Q: The target is an ESAT-6-like protein from Actinomadura, with this sequence: MAEDIPGEFRIDLGVLRTAITNVTAEQTAISGDLDEIGLKMKGLSSDWNSPAFGTFEEVRTWFDKASADVLDLLGDLIIRLETSYGNYAAAESGNVGNLTT

The starting minibinder reads: MTVKEVAKAIAEMLIESYASDLSEEKREELKERIMDYIDEFFEENVSDEDELSEETRYIIFIQALLGVKRRIMEFVEENQ

Predicted structure:
């Protein structure tokens, strides 16, 4: 019940939808660039005859984990934005009571 | 290894891969520019006094690498 009529919570659904579209496009672009970087690193590992192979593997493993975690964070952000969109869209329709259990 | 040290190691790998056809002199020039970029990027985006969460470190690291990739590709195109 704690409601104000807070101006900062009047969401423009069109702006929110645009933000979701933009973040999704950013995630796709970032994924493509990270894939390309990973492929370049993999090509070098086959050519390296250095005693430092362990160091190369550590760097590559770090990159792979960081890449996956960042892409997961963007995915989580997108899910939260979609959830907010659905909640605010339901509130605009006036049937929010069935959604607040 | 620090996040910046990992970024620099990967940058060296990318220079060797993307700029292999450039002269050694040009690759050294590129390496210097990329290492300077990495130093400046981390100085502008990381406070030495703050504890960074693992998530924040990964975000900063990925942003640095994307900037590195873009700058390497631009340099190679301009110097072929």
């Amino acid at each position: 019940m704690a409601e104000d009529i807070p101006g900062e919570f009047r969401i423009d659904l069109g702006v929110l939808r645009t933000a979701i579209t933009n973040v999704t496009a950013e995630q796709t672009a970032i994924s493509g660039d990270l894939d390309e970087i990973g492929l370049k690193m993999k090509g070098l590992s086959s050519d390296w005859n250095s005693p430092a192979f362990g160091t190369f593997e550590e760097v590559r493993t770090w990159f792979d984990k960081a890449s996956a975690d960042v892409l997961d964070l963007l995915g989580d952000l997108i899910i939260r934005l979609e959830t907010s969109y659905g909640n605010y869209a339901a509130a605009e329709s006036g049937n929010v009571g069935n959604l607040t259990t | 290894m620090t996040v910046k040290e990992v970024a620099k190691a990967i940058a060296e790998m990318l220079i060797e891969s993307y700029a292999s056809d450039l002269s050694e002199e040009k690759r050294e020039e590129l390496k210097e520019r990329i290492m300077d970029y990495i130093d400046e990027f981390f100085e502008e985006n990381v406070s030495d006094e703050d504890e960074l969460s693992e998530e924040t470190r990964y975000i900063i690291f990925i942003q640095a690498l994307l900037g590195v990739k873009r700058r390497i590709m631009e340099f190679v195109e301009e110097n072929q």

A: All structures and outcomes here are computed predictions, and none has been checked by experiment.

Q: What does F61I/I62M do to the binder?

A: It comes out far behind the starting design in the prediction. On the binder's third helix, F61 originally lies against target W62, F63 and A66, and I62 against target L34, A66 and V70. The candidate cannot be placed reliably on the target. Both replacements are hydrophobic, which suggests that shape matters here, but neither can be blamed alone.

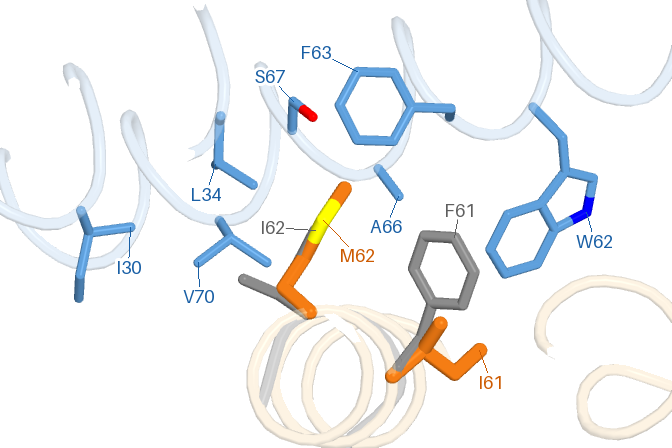
F61I/I62M is overlaid on the earlier pose, with old side chains gray, new ones orange, and target residues including L34, W62, F63 and V70 blue. Each close-up shows one of several predicted models, with close polar atoms joined by dashes; the text counts only contacts that most of the models share.

Q: How about V6E/S17D/L65F?

A: This also falls far behind, with no dependable pose. Beforehand, V6 grazes target V59 and W62, S17 rests on target K40, and L65 meets target F63. A charge beside the hydrophobic V59 and W62 could be costly, as could extra bulk at binder position 65. The start remains the working design.

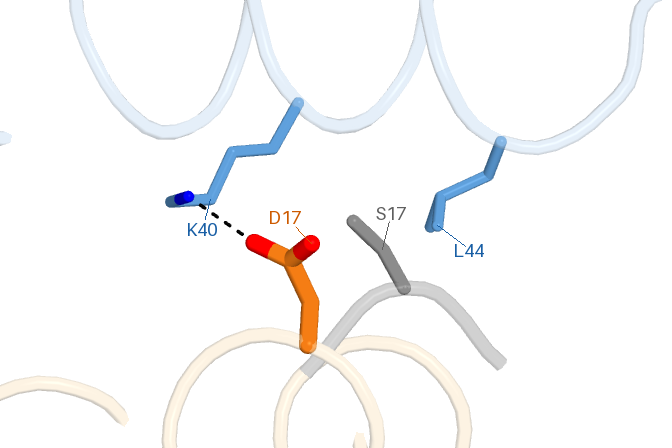
S17D is shown beside target K40 and L44.

Q: And E55R/L65V?

A: That comes out ahead in the prediction and becomes the working design. Arginine keeps glutamate's contact with target L73 and adds a salt bridge to target D69. The smaller V65 gives up target F63 and only brushes I37, while binder L14 loses target K40. A positive charge near an acidic residue is a plausible benefit, though the valine may contribute too.

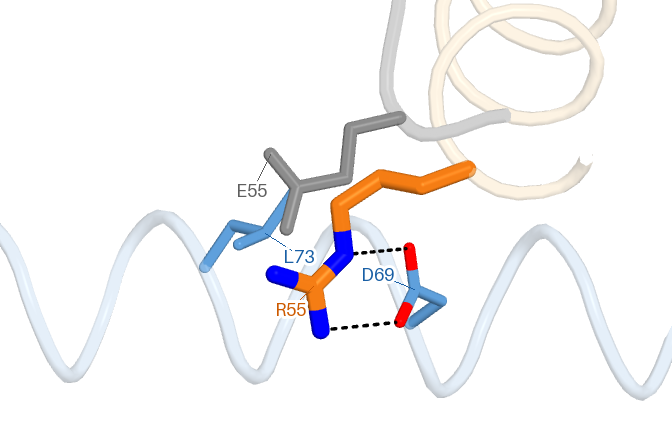
E55R appears with target D69 and L73.

Q: What happens with Y18F?

A: The prediction is about level, so tyrosine stays. On the first helix, Y18 lies against target E36 and K40 and hydrogen-bonds to E36. Phenylalanine keeps the packing without the bond, suggesting that the hydroxyl adds little.

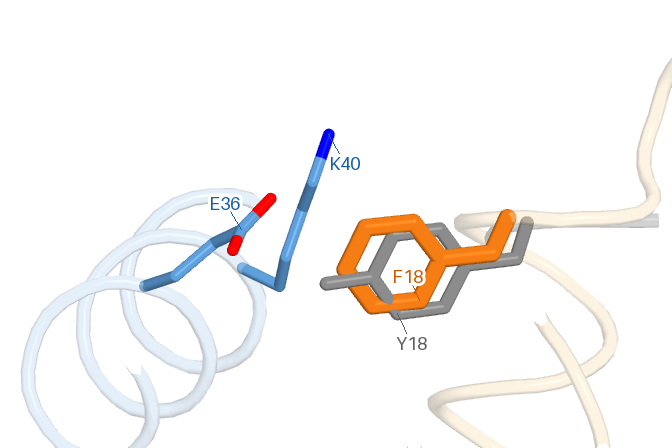
Y18F is drawn next to target E36 and K40.

Q: How does L66F fare?

A: It lands far behind the working design. L66, on the third helix, sits against target I30 and D33, and the ring reaches L34 as well. Elsewhere, binder A9 gains target V59 and binder E54 forms a salt bridge with target K65, but binder M1, V6 and I62 lose target T55, V59 and A66, respectively. The bulkier side chain may shift how the binder sits.

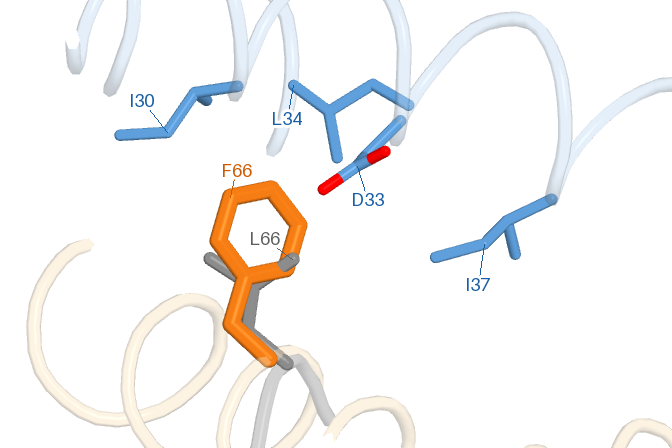
L66F is shown among target I30, D33, L34 and I37.

Q: What about the pair R55Q/L66F?

A: Again the prediction puts it far behind. Glutamine still touches target L73 but lacks the salt bridge to D69. F66 spreads over target I30, D33, L34 and I37, while binder L14, Y18 and K69 lose packing against target I37, E36 and D33, respectively. Since L66F is so costly alone, this says little about glutamine.

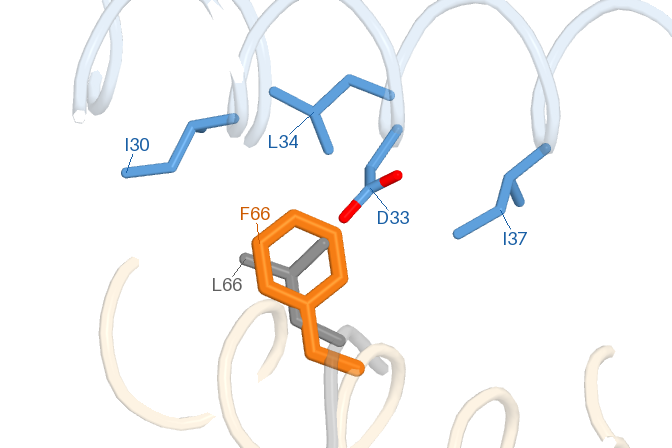
The L66F change of this pair is seen with target I30, D33, L34 and I37.

Q: And L66P?

A: Proline comes out far behind. Where leucine meets target I30 and D33, there is now no trustworthy pose to inspect. Proline lacks the backbone hydrogen-bond donor that a helix uses, so it probably distorts the third helix.

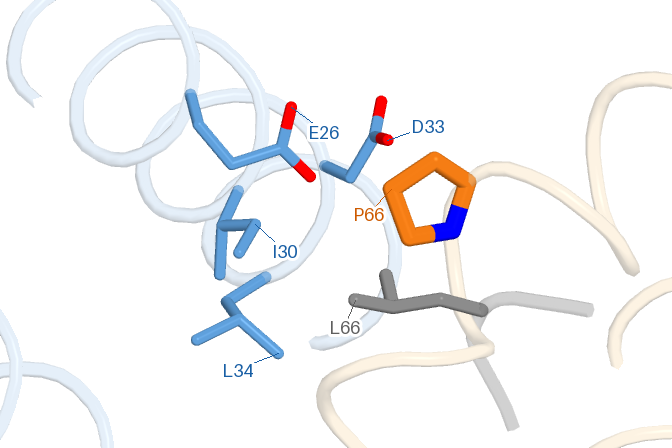
L66P is pictured with target E26, I30, D33 and L34.

Q: What comes of S47D/R57K/Y58S?

A: This candidate moves ahead in the prediction, and all three changes carry forward. Binder position 47, in a loop, has no lasting target contact either way. On the third helix, K57 only skims target W62, where arginine rests against it. Y58 covers target W62, K65, A66 and D69; serine keeps the last two and hydrogen-bonds to D69. Binder I62 gains target S67, and R55 loses its salt bridge. Removing the large ring may let the helix settle better, but no change is tested alone.

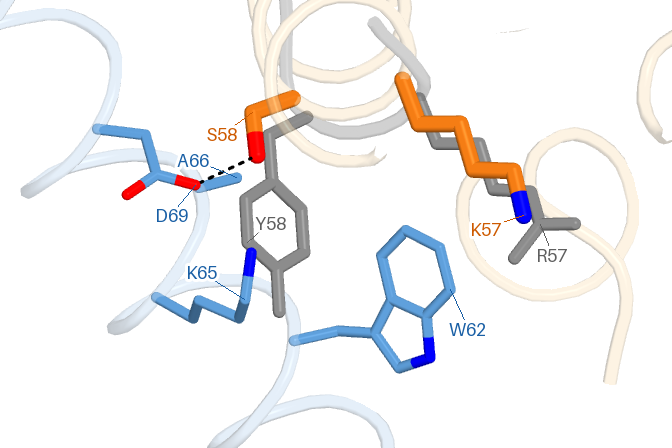
Y58S and R57K are shown with target W62, K65, A66 and D69.

Q: Where does V6M/E54F land?

A: Roughly even with the working design, and it is not kept. Methionine on the first helix touches target V59 and W62, just as valine does. On the third, E54 hardly reaches target K65 and D69, whereas phenylalanine lies against both and W62. The added contact brings no evident gain.

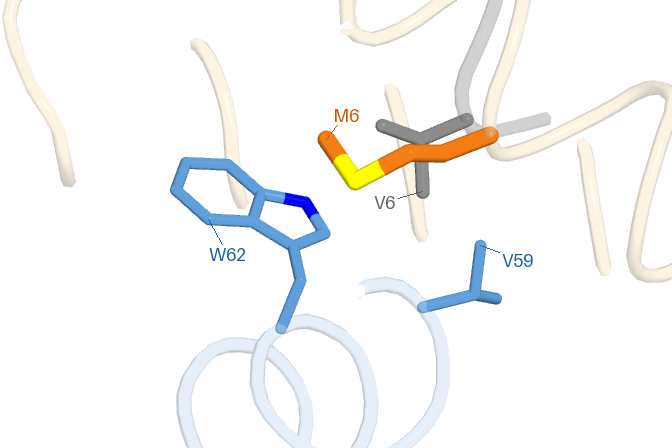
V6M appears beside target V59 and W62.

Q: What about V6A/Y18F/I62A?

A: It comes out behind in the prediction. A6 keeps target W62 but loses V59, and F18 drops the hydrogen bond to target E36. A62 holds target A66 and V70 but loses L34 and S67. Binder L66 picks up target L34, while binder R55 leaves target L73. Y18F is neutral in the earlier candidate, so the likelier cause is thinner hydrophobic packing from one or both alanines.

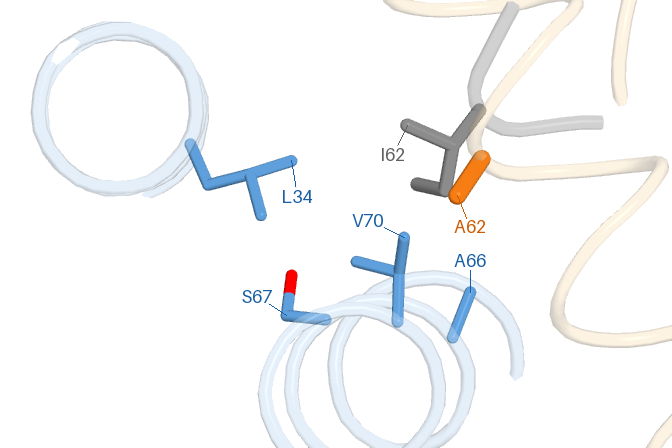
I62A is drawn with target L34, A66, S67 and V70.

Q: And A9L?

A: The prediction hardly moves, and alanine stays. Leucine turns a glancing contact between the first helix and target V59 into a fuller one, so there seems to be room here but little reward for filling it.

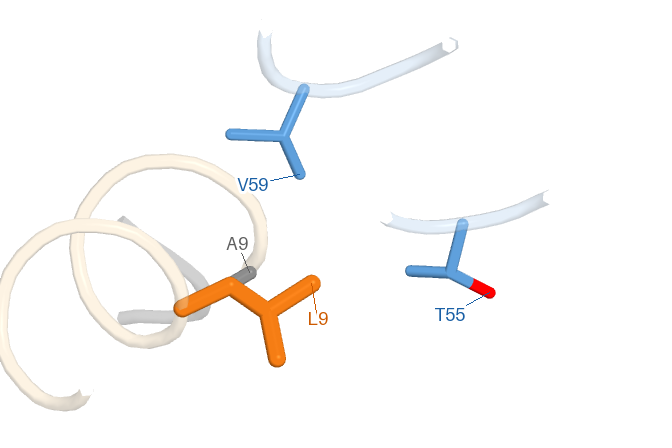
A9L is shown near target T55 and V59.

Q: How does M13F/L66N do?

A: It drops far behind. M13, on the first helix, nestles among target M41, L44, W48 and F56. Phenylalanine trades F56 for target K40, which binder S17 no longer touches. The polar N66 only grazes target I30, D33 and L34. Either the rigid ring or the loss of leucine's packing could be responsible.

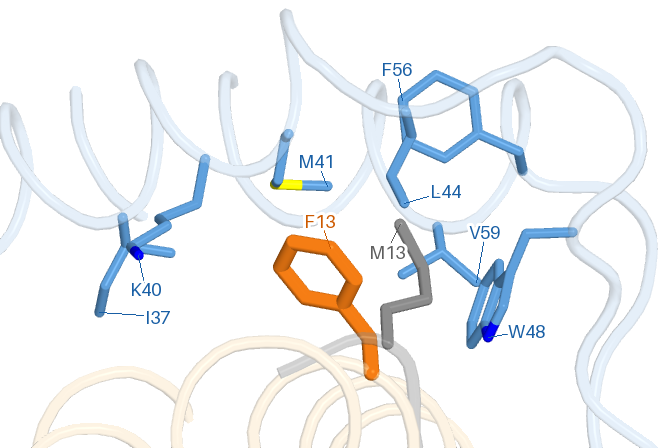
M13F is seen among target K40, M41, L44, W48 and F56.

Q: What does F61L do?

A: It comes out ahead in the prediction and joins the working design. Leucine keeps target W62 and A66 and lets go of F63. Meanwhile binder A9, V65 and L66 gain packing against target V59, I37 and L34, respectively. This change stands alone, so the credit is its own, perhaps because a smaller side chain lets the surrounding surfaces close up. Isoleucine here, in the first candidate, branches differently and comes with I62M, so the two results need not conflict.

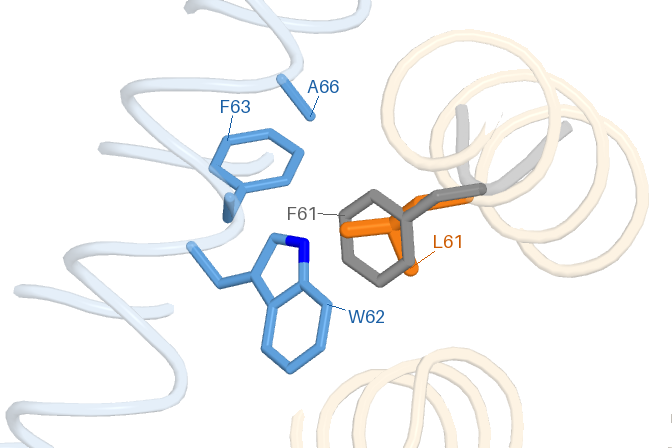
F61L is pictured against target W62, F63 and A66.

Q: What about V65L/L66I/K69V?

A: The prediction places it far behind. L65 swaps target I37 for F63, and I66 retains target I30 but loses D33 and L34. V69 still meets target I37 but cannot make lysine's salt bridges to D33 and E36. Leaving those acids without a partner may hurt, as may the reduced packing next door.

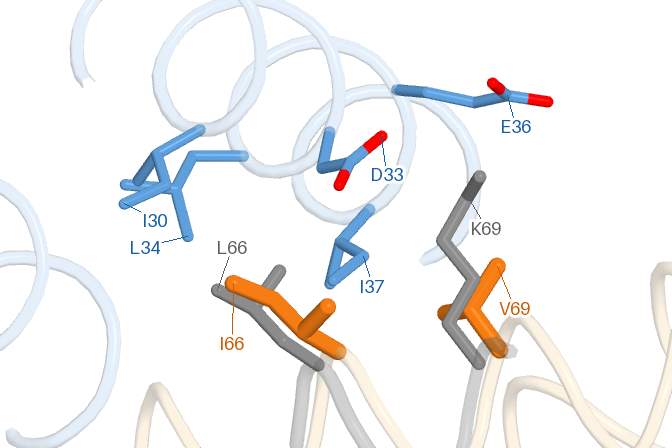
L66I and K69V appear with target I30, D33, L34, E36 and I37.

Q: And M13I/L66A?

A: This one also trails by a wide margin. Isoleucine keeps most of methionine's contacts, missing only target V59, whereas A66 has no consistent contact at all. Binder E16 and V65 also lose target L44 and I37, respectively. The space left by leucine is a likely culprit, though M13I may share the blame.

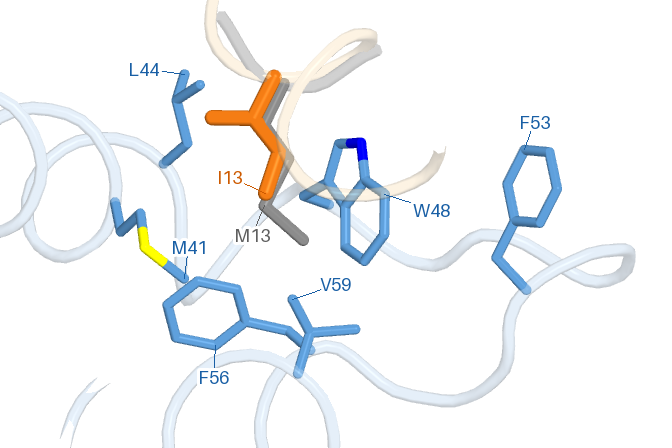
M13I is shown among target M41, L44, W48, F56 and V59.

Q: How does E16M compare?

A: It is about level, so glutamate remains. E16, on the first helix, leans on target L44, which methionine only brushes, and binder V6 gains target V59. The contact with L44 seems to carry little weight at this position.

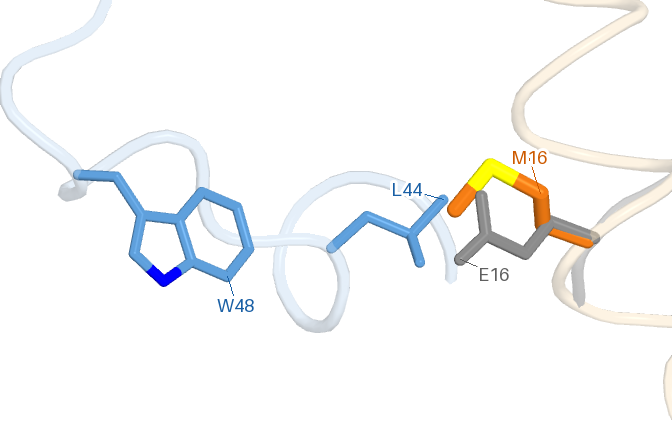
E16M is drawn beside target L44 and W48.

Q: What happens with E16N/I62E?

A: It comes out far behind in the prediction. N16 touches target W48 in place of L44, and binder M1 gains target F53 and G54. E62 keeps isoleucine's contacts with target L34, F63, A66, S67 and V70, and adds hydrogen bonds to S67, including its backbone. Those bonds probably cannot repay the cost of burying a charge among hydrophobic residues, although the effect of E16N is not separated out.

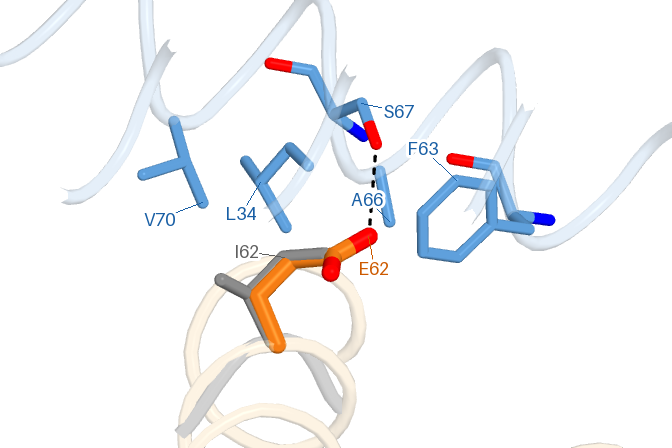
I62E is seen with target L34, F63, A66, S67 and V70.

Q: And A9I/L66K?

A: That candidate falls far behind too. I9 meets target V59, as alanine does. K66 loses target D33 and L34 and scarcely reaches I30, and binder Y18 loses its packing against target E36. Lysine forms no salt bridge despite the nearby acid. Given that position 9 tolerates leucine, L66K is the likelier cause.

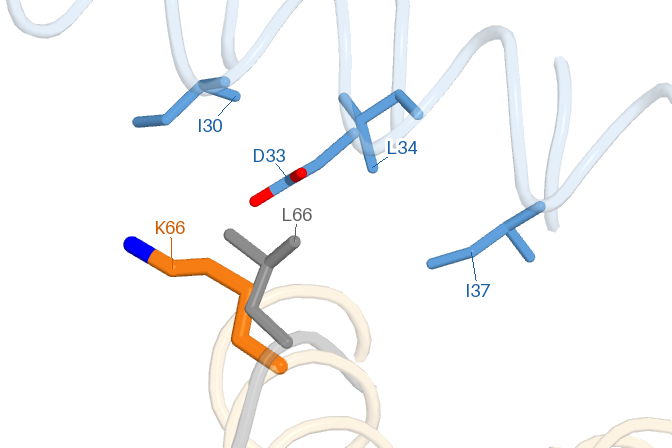
L66K is pictured with target I30, D33, L34 and I37.

Q: What does K69R give?

A: Essentially a tie, so lysine stays. Arginine preserves the salt bridges to target D33 and E36 and the contact with I37, although both it and binder L66 lose packing against D33. Either positive side chain appears to serve.

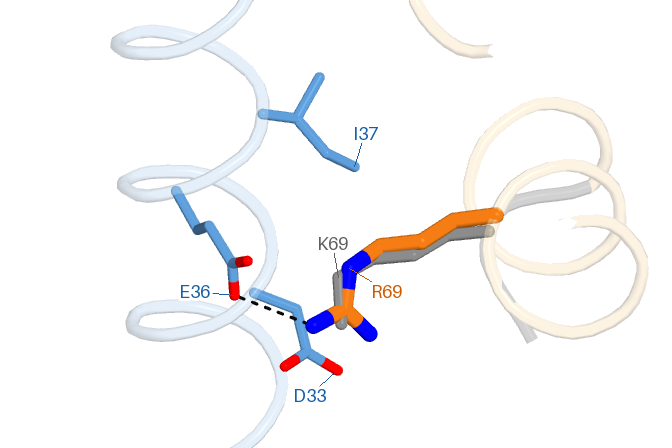
K69R is shown with target D33, E36 and I37.

Q: Which design is best overall?

A: The working design carrying S47D/E55R/R57K/Y58S/F61L/L65V. It comes out far ahead of the start in the prediction, with a confidently modelled interface.

Its sequence is: MTVKEVAKAIAEMLIESYASDLSEEKREELKERIMDYIDEFFEENVDDEDELSERTKSIILIQAVLGVKRRIMEFVEENQ

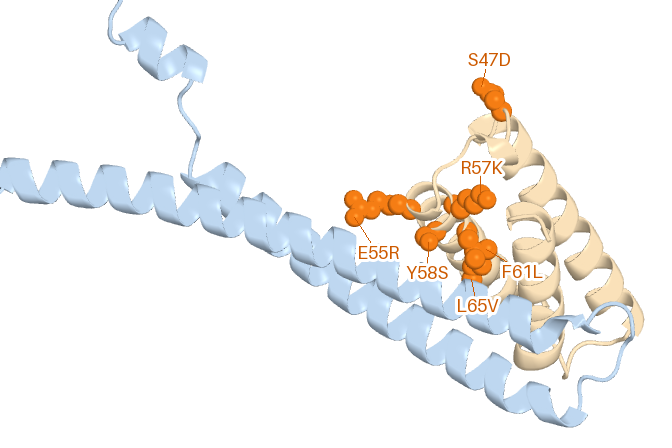
The whole final complex shows the target in pale blue and the binder in pale orange, with side chains that differ from the start as orange spheres.

Q: What does this target want from a binder?

A: The predictions favor two helices laying well-fitted hydrophobic side chains along the target, with polar partners for its acids. Leucine at binder position 66, against target I30, D33 and L34, is the clearest preference: every candidate replacing it falls far behind, though only phenylalanine and proline are tested alone. Leucine is also preferred to phenylalanine at 61, beside target W62 and A66.

Combined changes point, less certainly, to isoleucine at 62 among target L34, F63 and V70, flexible methionine at 13 against target M41, L44, W48 and F56, and a positive charge at 69 for target D33 and E36. Binder R55, S58 and V65 belong to favored combinations, while positions 9, 16 and 18 accept the single changes tried without benefit.

The predictions argue against proline in the third helix, charges in hydrophobic patches, and trimming central side chains to alanine. They also give no reason to add bulk merely to touch more of the target.